# Substitutions in a minibinder against a putative regulator

Target, a putative regulator: MSDSSRHETSRPTAAAPVRSWHTTARQVHGGMGLPVPATFHYDPDDPWAVHIVFRLPPGRVVDWVFSRDLLRSGTRVLSGEGDVRLWPLRDGGREGRVHLRLGQAGAFALVDVDRAGLRSWLAETYEAVPEGTEAARIDWAAETAQLFARP

Starting binder: QLKIGNKRVVYALIKDGDDTILIRLEREDDDDDDTILLRVTVTIDGNTFNQPLLKVPFDEDEKEIEFTVKITYKGKKKTFTIKVKGNKFTVKV

Co-folded model of the target and the binder:
Amino acid sequence: MSDSSRHETSRPTAAAPVRSWHTTARQVHGGMGLPVPATFHYDPDDPWAVHIVFRLPPGRVVDWVFSRDLLRSGTRVLSGEGDVRLWPLRDGGREGRVHLRLGQAGAFALVDVDRAGLRSWLAETYEAVPEGTEAARIDWAAETAQLFARP
Amino acid sequence: QLKIGNKRVVYALIKDGDDTILIRLEREDDDDDDTILLRVTVTIDGNTFNQPLLKVPFDEDEKEIEFTVKITYKGKKKTFTIKVKGNKFTVKV
Repeated sequence: MSDSSRHETSRPTAAAPVRSWHTTARQVHGGMGLPVPATFHYDPDDPWAVHIVFRLPPGRVVDWVFSRDLLRSGTRVLSGEGDVRLWPLRDGGREGRVHLRLGQAGAFALVDVDRAGLRSWLAETYEAVPEGTEAARIDWAAETAQLFARP
Repeated sequence: QLKIGNKRVVYALIKDGDDTILIRLEREDDDDDDTILLRVTVTIDGNTFNQPLLKVPFDEDEKEIEFTVKITYKGKKKTFTIKVKGNKFTVKV
């Protein structure tokens, strides 16, 4: 059914579902791996980005934004320049971990997450938005107005 | 607090020689009407550079922001001059 006020590729439609993966990261601190609840979010309407939300004591929430493709590359090989670096490392178990260095050389956090879980979740995001199709999700003519809109 | 799914995010996708560059701007909430708080992400050929949150002056009547971002990529400094006005998103390298 066509609606003369609302039929097209632009943004009157409900947002596509955000996909989430909840996991427990480990943060290396003083030789100890401290558990840190972490949630990975992928929004198909923000198709190049993955948000990773860490919940740190005492009640602090930290959000990092990664390229989805960088995150996938980091499950296979050392990846990243600047303030984000990722690499896989075999743990004593079957699947191994992905290590993340977040920040600069003199002031960074080192965390790791389950590699198999991350790879499986990323695969779901690529099923939803295949690699190379990200740009088609953006209404390039209309995007900048939303930056200036009041909440 | 992080808002997922209701983001105010804009993109510019540009070429600089052989490099493909994605500039992602996300507006964060703040209490100051004279500024916009921005999360800026630069991706060059799949390599992501996160910036500290930027507080940029904003005149609501002009609906315009302009600022610079500097990164180091392959040992070279790159400076991006970013301007958003109305429905135009301009990036100068």

Every structure here was predicted, and every binding outcome was inferred from those models rather than measured.

## R8L and D33F

Binder loop residue R8 lay against target Q146 and P151 and hydrogen-bonded to the A149 backbone, while binder D33 had no consistent partner. After R8L and D33F, the predicted interface was about as stable as before. L8 retained only Q146, and F33 grazed target R150, so the arginine's other contacts seemed dispensable in this setting. The starting binder remained the parent sequence.

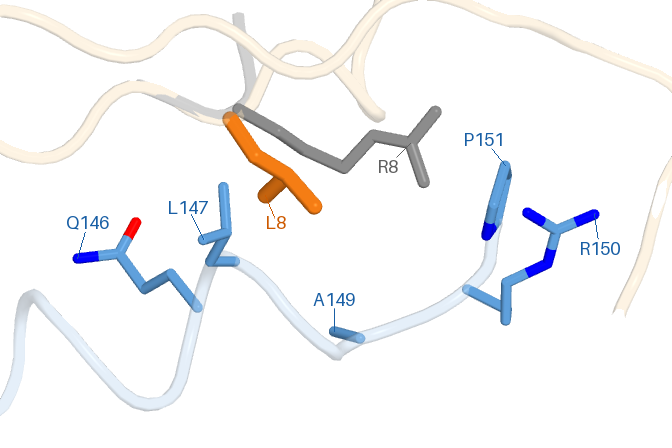
R8L, with the old side chain gray, the new one orange, and target Q146, A149, P151 and neighbors blue. Only one of the repeated predictions is pictured each time, with dashes for its possible hydrogen bonds; only those that persist from model to model count as bonds in the text.

## I4K and V84I

The binder's loop residue I4 touched target V18, H41 and H51, and its strand residue V84 touched T144, L147 and F148 on a target helix. I4K with V84I had little effect on predicted binding. K4 reached target A15, the A16 backbone and D43, while I84 kept only F148. The salt bridge to D43 may have offset lost packing. Neither substitution was kept.

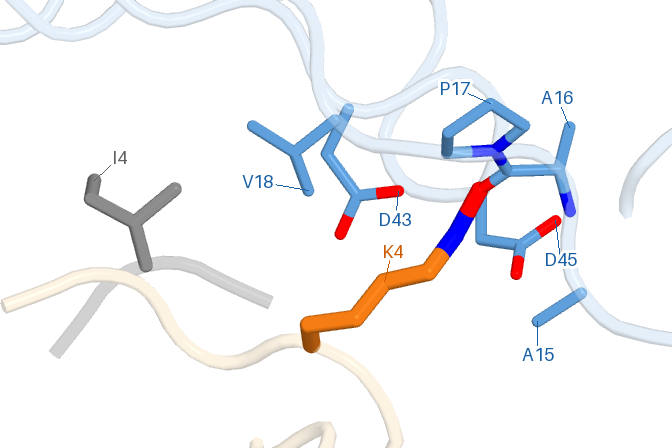
I4K near target A15, A16, V18 and D43, with the old binder overlaid on the new pose.

## V84F and K88R

Binder V84 sat against target T144, L147 and F148, and K88, on the binder's next strand, brushed T144. With V84F and K88R, contact was expected to weaken. Both positions kept their partners, leaving no clear explanation, though phenylalanine may have been bulky for this site. The parent sequence stayed.

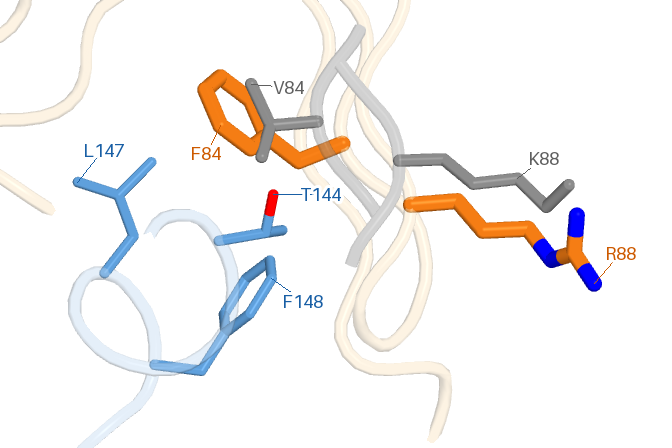
V84F and K88R beside target T144, L147 and F148.

## K7Y and I36M

Binder loop residue K7 contacted target H51, and strand residue I36 contacted target F148. Given K7Y and I36M, the binder was predicted to bind about equally well. Y7 met target P151 and hydrogen-bonded to the R150 backbone. M36 added target L147, while binder I65 traded F148 for L147, suggesting that packing was merely redistributed. The pair was dropped.

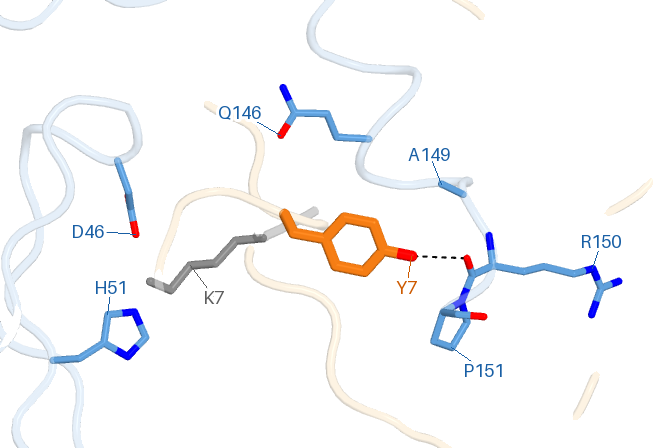
K7Y with target H51, R150 and P151.

## V9I and Q51N

Binder V9, on the first strand, skimmed target D46, E143 and Q146, while binder loop residue Q51 made no lasting contact. The modelled interaction benefited from V9I and Q51N. I9 settled against D46, perhaps through its extra reach, and N51 remained unengaged. Elsewhere, binder N47 gained target E81 and binder T48 gained target F66. Neither substitution could be credited alone, and both entered the parent sequence.

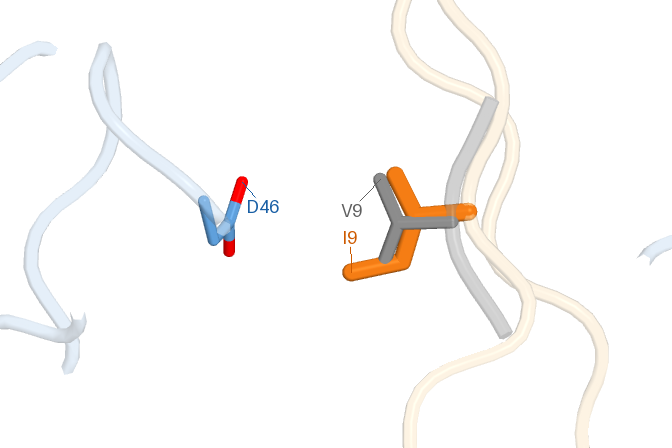
V9I next to target D46.

## R39P and F49A

On the binder's third strand, R39 formed a salt bridge with target D63 and touched V65. On its fourth, F49 rested on target E81 and G82. After R39P and F49A, the predicted interface was far less stable. No reliable pose emerged. Proline removes a backbone hydrogen-bond donor and may have distorted the strand, while alanine offers little packing surface. Both were discarded.

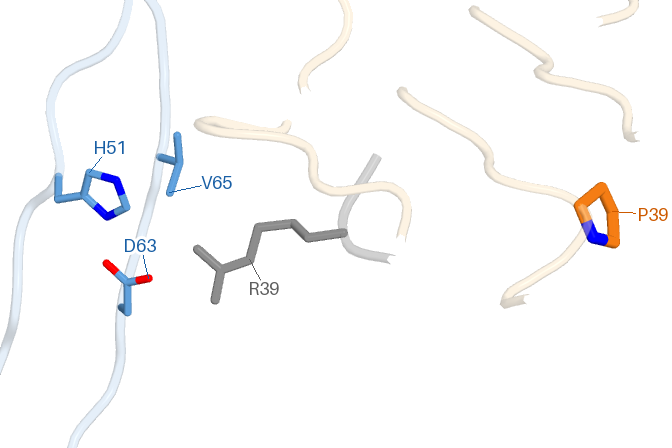
R39P overlaid on the earlier pose, near target H51, D63 and V65.

## N6S and T43I

Binder loop residue N6 had no regular partner, and strand residue T43 only grazed target S67. N6S with T43I improved predicted binding. S6 stayed free, whereas I43 made fuller contact with S67. The larger, nonpolar side chain plausibly fitted that strand better, although it was not tested alone and some contacts disappeared, including binder E60's salt bridge to target R150. Both substitutions were carried forward.

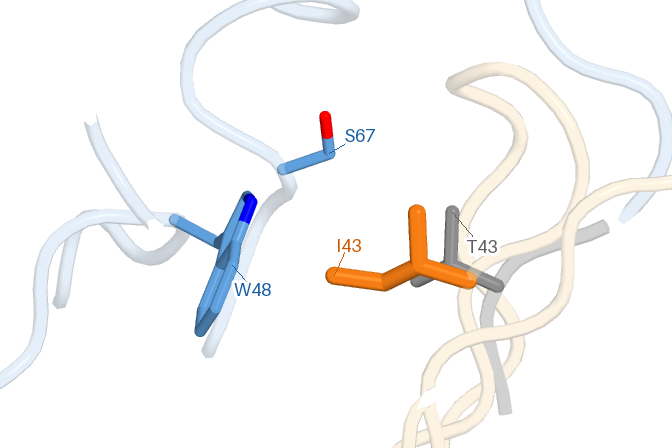
T43I with target W48 and S67.

## K63Q and Y73E

Binder loop residue K63 leaned on target F148, and strand residue Y73 on target E81. With K63Q and Y73E, binding was expected to persist roughly unchanged. Both contacts became marginal, and binder E60 regained its salt bridge to target R150. Either that salt bridge compensated or the original contacts mattered little. The parent sequence was retained.

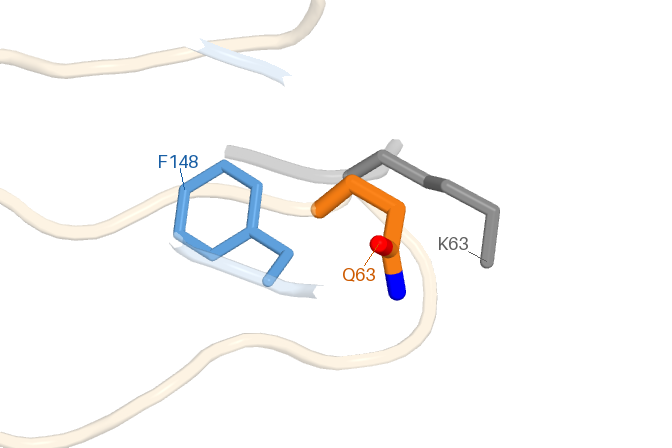
K63Q beside target F148.

## V10G and N87D

Binder strand residue V10 contacted target T144 and L147, and binder loop residue N87 brushed T144. Given V10G and N87D, the binder was predicted to bind better. G10 only skimmed target E143 and L147, and D87 still brushed T144. However, binder L25 now reached L147 and binder F89 reached T144, so removing the valine may have let the target helix settle against other side chains. The pair joined the parent sequence.

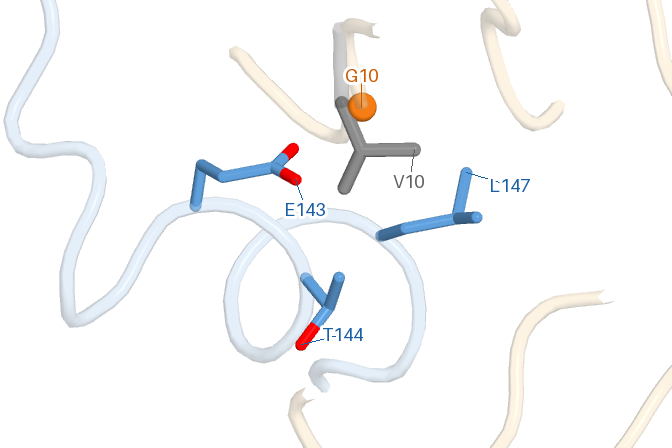
V10G facing target E143, T144 and L147.

## N50Y and Y73H

Binder N50, on the fourth strand, touched target W64 and V65 and hydrogen-bonded to V65 and D83. Binder Y73 lay against target E81. The computed interaction benefited from N50Y and Y73H. Y50 covered target G82 and D83, H73 scarcely reached E81, and binder N47 gained hydrogen bonds to the target backbone at G80 and E81. Better strand-like pairing with this loop was a plausible cause. Both substitutions were kept.

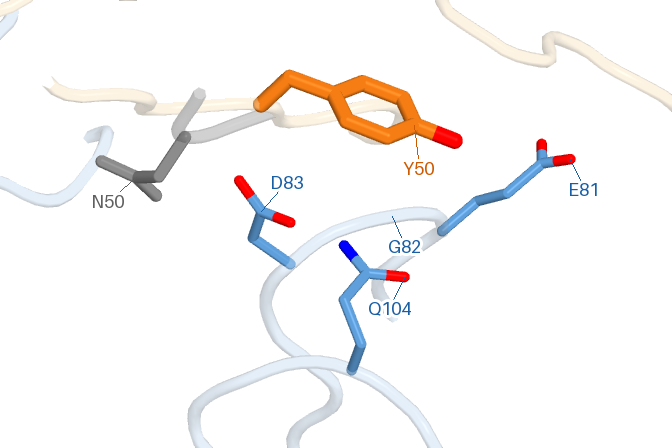
N50Y near target E81, G82 and D83, with the old binder overlaid on the new pose.

## L22M and T41K

On the binder's second and third strands, L22 rested against target W48 and T41 grazed target V65. After L22M and T41K, the modelled interface was far less stable. The variant could not be placed reliably. Flexible methionine may have suited the tryptophan poorly, or lysine may have brought a charge too near V65. Neither was adopted.

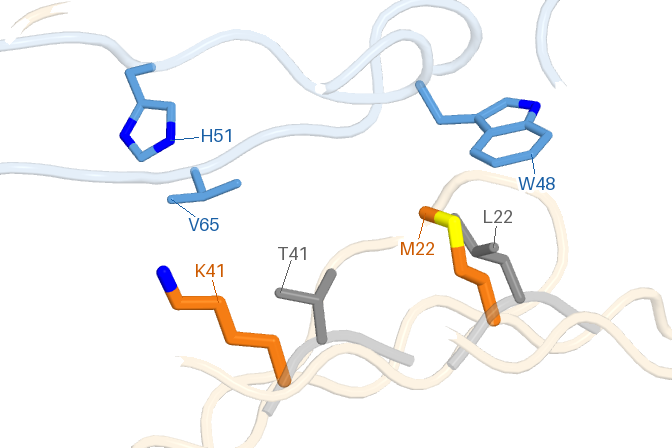
L22M and T41K with target W48, H51 and V65.

## K7H and P52R

Binder K7 now formed a salt bridge with target E143 and a hydrogen bond to the D45 backbone, while binder loop residue P52 skimmed target D83. K7H with P52R greatly weakened predicted binding. H7 kept both partners without the salt bridge, R52 made only glancing contacts, and binder L2 lost target V53 and D63. Losing lysine's charge or proline's rigidity could have been responsible. The parent sequence stood.

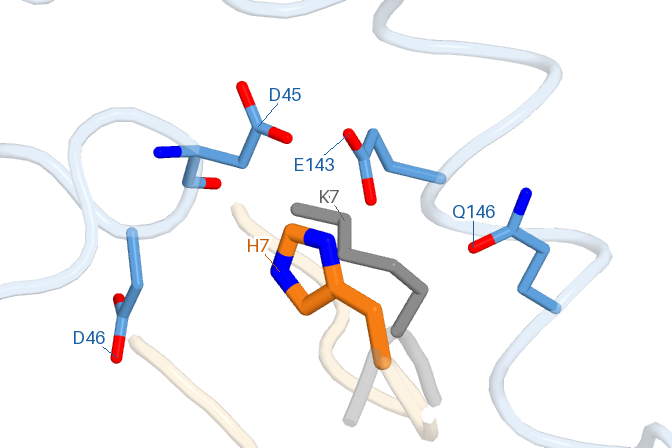
K7H among target D45, D46, E143 and Q146.

## R8L and K85Y

Binder R8 hydrogen-bonded to the target's A149 backbone, and binder strand residue K85 brushed target F148. With R8L and K85Y, contact was expected to weaken sharply. The pose shifted: L8 moved to target D46, Y85 had no steady partner, and binder L2 and L25 lost packing. Because R8L had been tolerated earlier, K85Y or the changed background probably contributed. The variant was set aside.

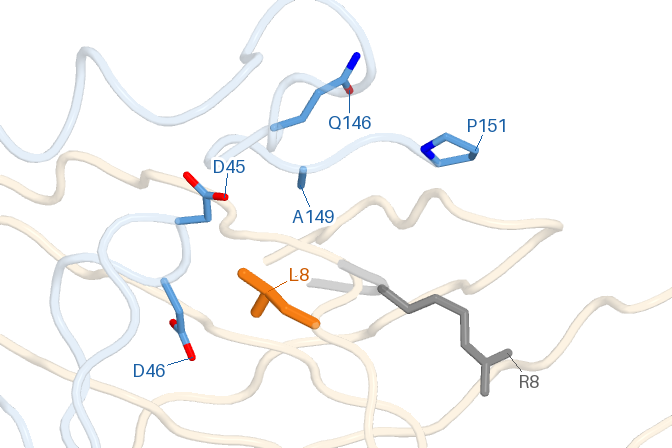
R8L with target D46, Q146 and A149.

## G5L and L25K

Binder loop residue G5 lightly touched target D43, and strand residue L25 lay against target L147. Given G5L and L25K, the binder was predicted to bind far worse. There was no dependable pose to inspect. Lysine would be a poor partner for nonpolar L147, and the loop may also have needed glycine's flexibility. Neither substitution was kept.

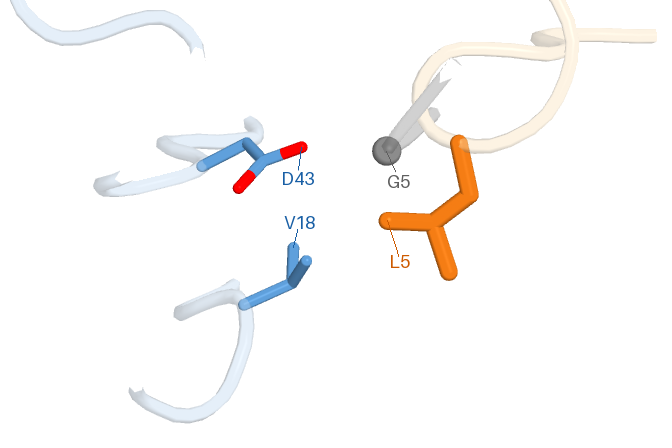
G5L near target V18 and D43.

## Y11H and G75Y

Binder strand residue Y11 hydrogen-bonded to target D46 and nestled among W48, I138 and W140, while binder loop residue G75 grazed target E81. The predicted interaction was essentially unaffected by Y11H and G75Y. H11 kept both tryptophans and hydrogen-bonded to target E143 instead, suggesting that another polar ring could serve. Y75 remained peripheral, and the parent sequence was unchanged.

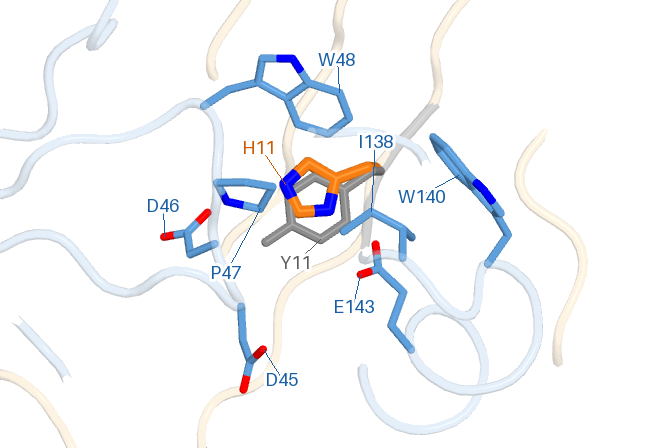
Y11H among target D46, W48, I138, W140 and E143.

## F49L and F89H

Binder F49 now sat against target F66, S67, L70 and V84, with backbone hydrogen bonds to E81 and D83. Binder strand residue F89 skimmed target T144. After F49L and F89H, the predicted interface was less stable. L49 kept the same partners and H89 met target E143. Leucine may have filled the site less fully, but binder L2 and D87 also lost contacts, leaving the cause uncertain. Both were dropped.

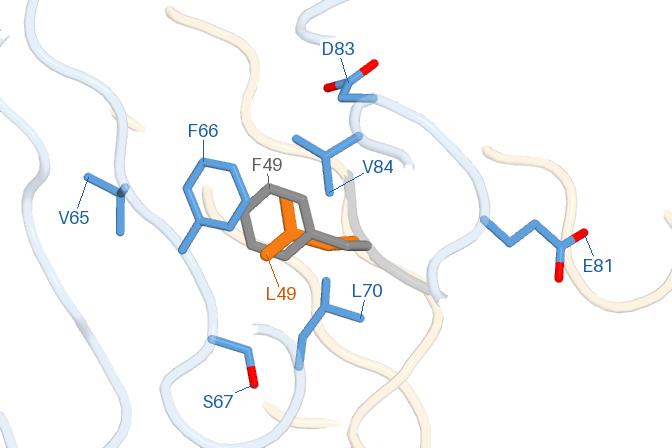
F49L against target F66, S67, L70 and V84.

## R8K and K88R

Binder R8 donated a hydrogen bond to the target's A149 backbone, and binder K88 brushed target T144. R8K with K88R had no appreciable effect on computed binding. K8 preserved the bond and added packing with A149, while R88 remained marginal, as might be expected of swaps that conserve charge. Neither was carried forward.

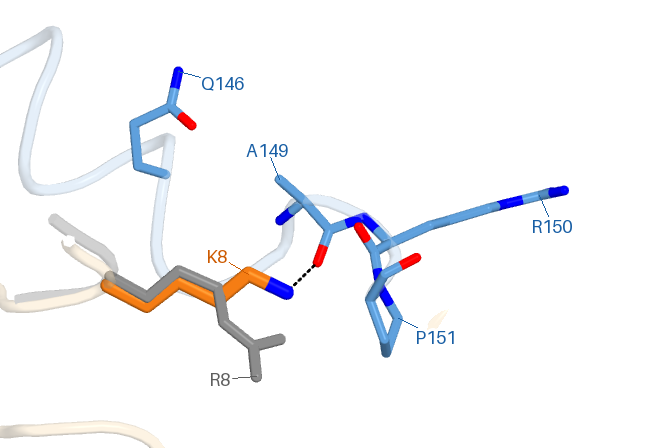
R8K near target Q146, A149, R150 and P151.

## The resulting binder and the target's preferences

The best design combined N6S, V9I, V10G, T43I, N50Y, Q51N, Y73H and N87D. It had a confidently modelled interface and was predicted to bind far better than the start.

Final binder: QLKIGSKRIGYALIKDGDDTILIRLEREDDDDDDTILLRVTVIIDGNTFYNPLLKVPFDEDEKEIEFTVKITHKGKKKTFTIKVKGDKFTVKV

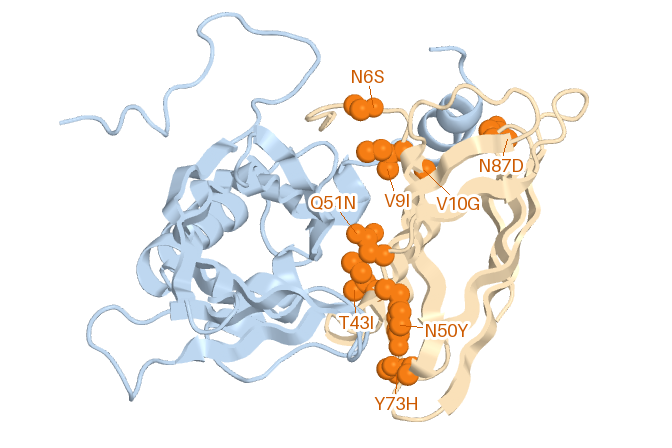
The final complex, with the target pale blue, the binder pale orange and substituted side chains as orange spheres.

The predictions favored nonpolar cover for target L147 and F148, supplied by binder L25, I36, F58, I65 and V84, with glycine at binder position 10. Around target W48 and W140, they favored a hydrogen-bonding ring at binder position 11, alongside leucines at 13 and 22. Binder residues 47 to 51 ran along the target's G80 to D83 loop through backbone hydrogen bonds, with aromatics at 49 and 50. Binder I9 and I43 added packing, while K7 and R24 supplied positive charges for target E143 and D46, respectively.

The models disfavored variants with proline in the binder's third strand, lysine at 25 or 41, phenylalanine at 84, a smaller side chain at 49, or histidine replacing the salt-bridging K7. Each came with a second substitution, so these cautions apply most firmly to the pairs tried.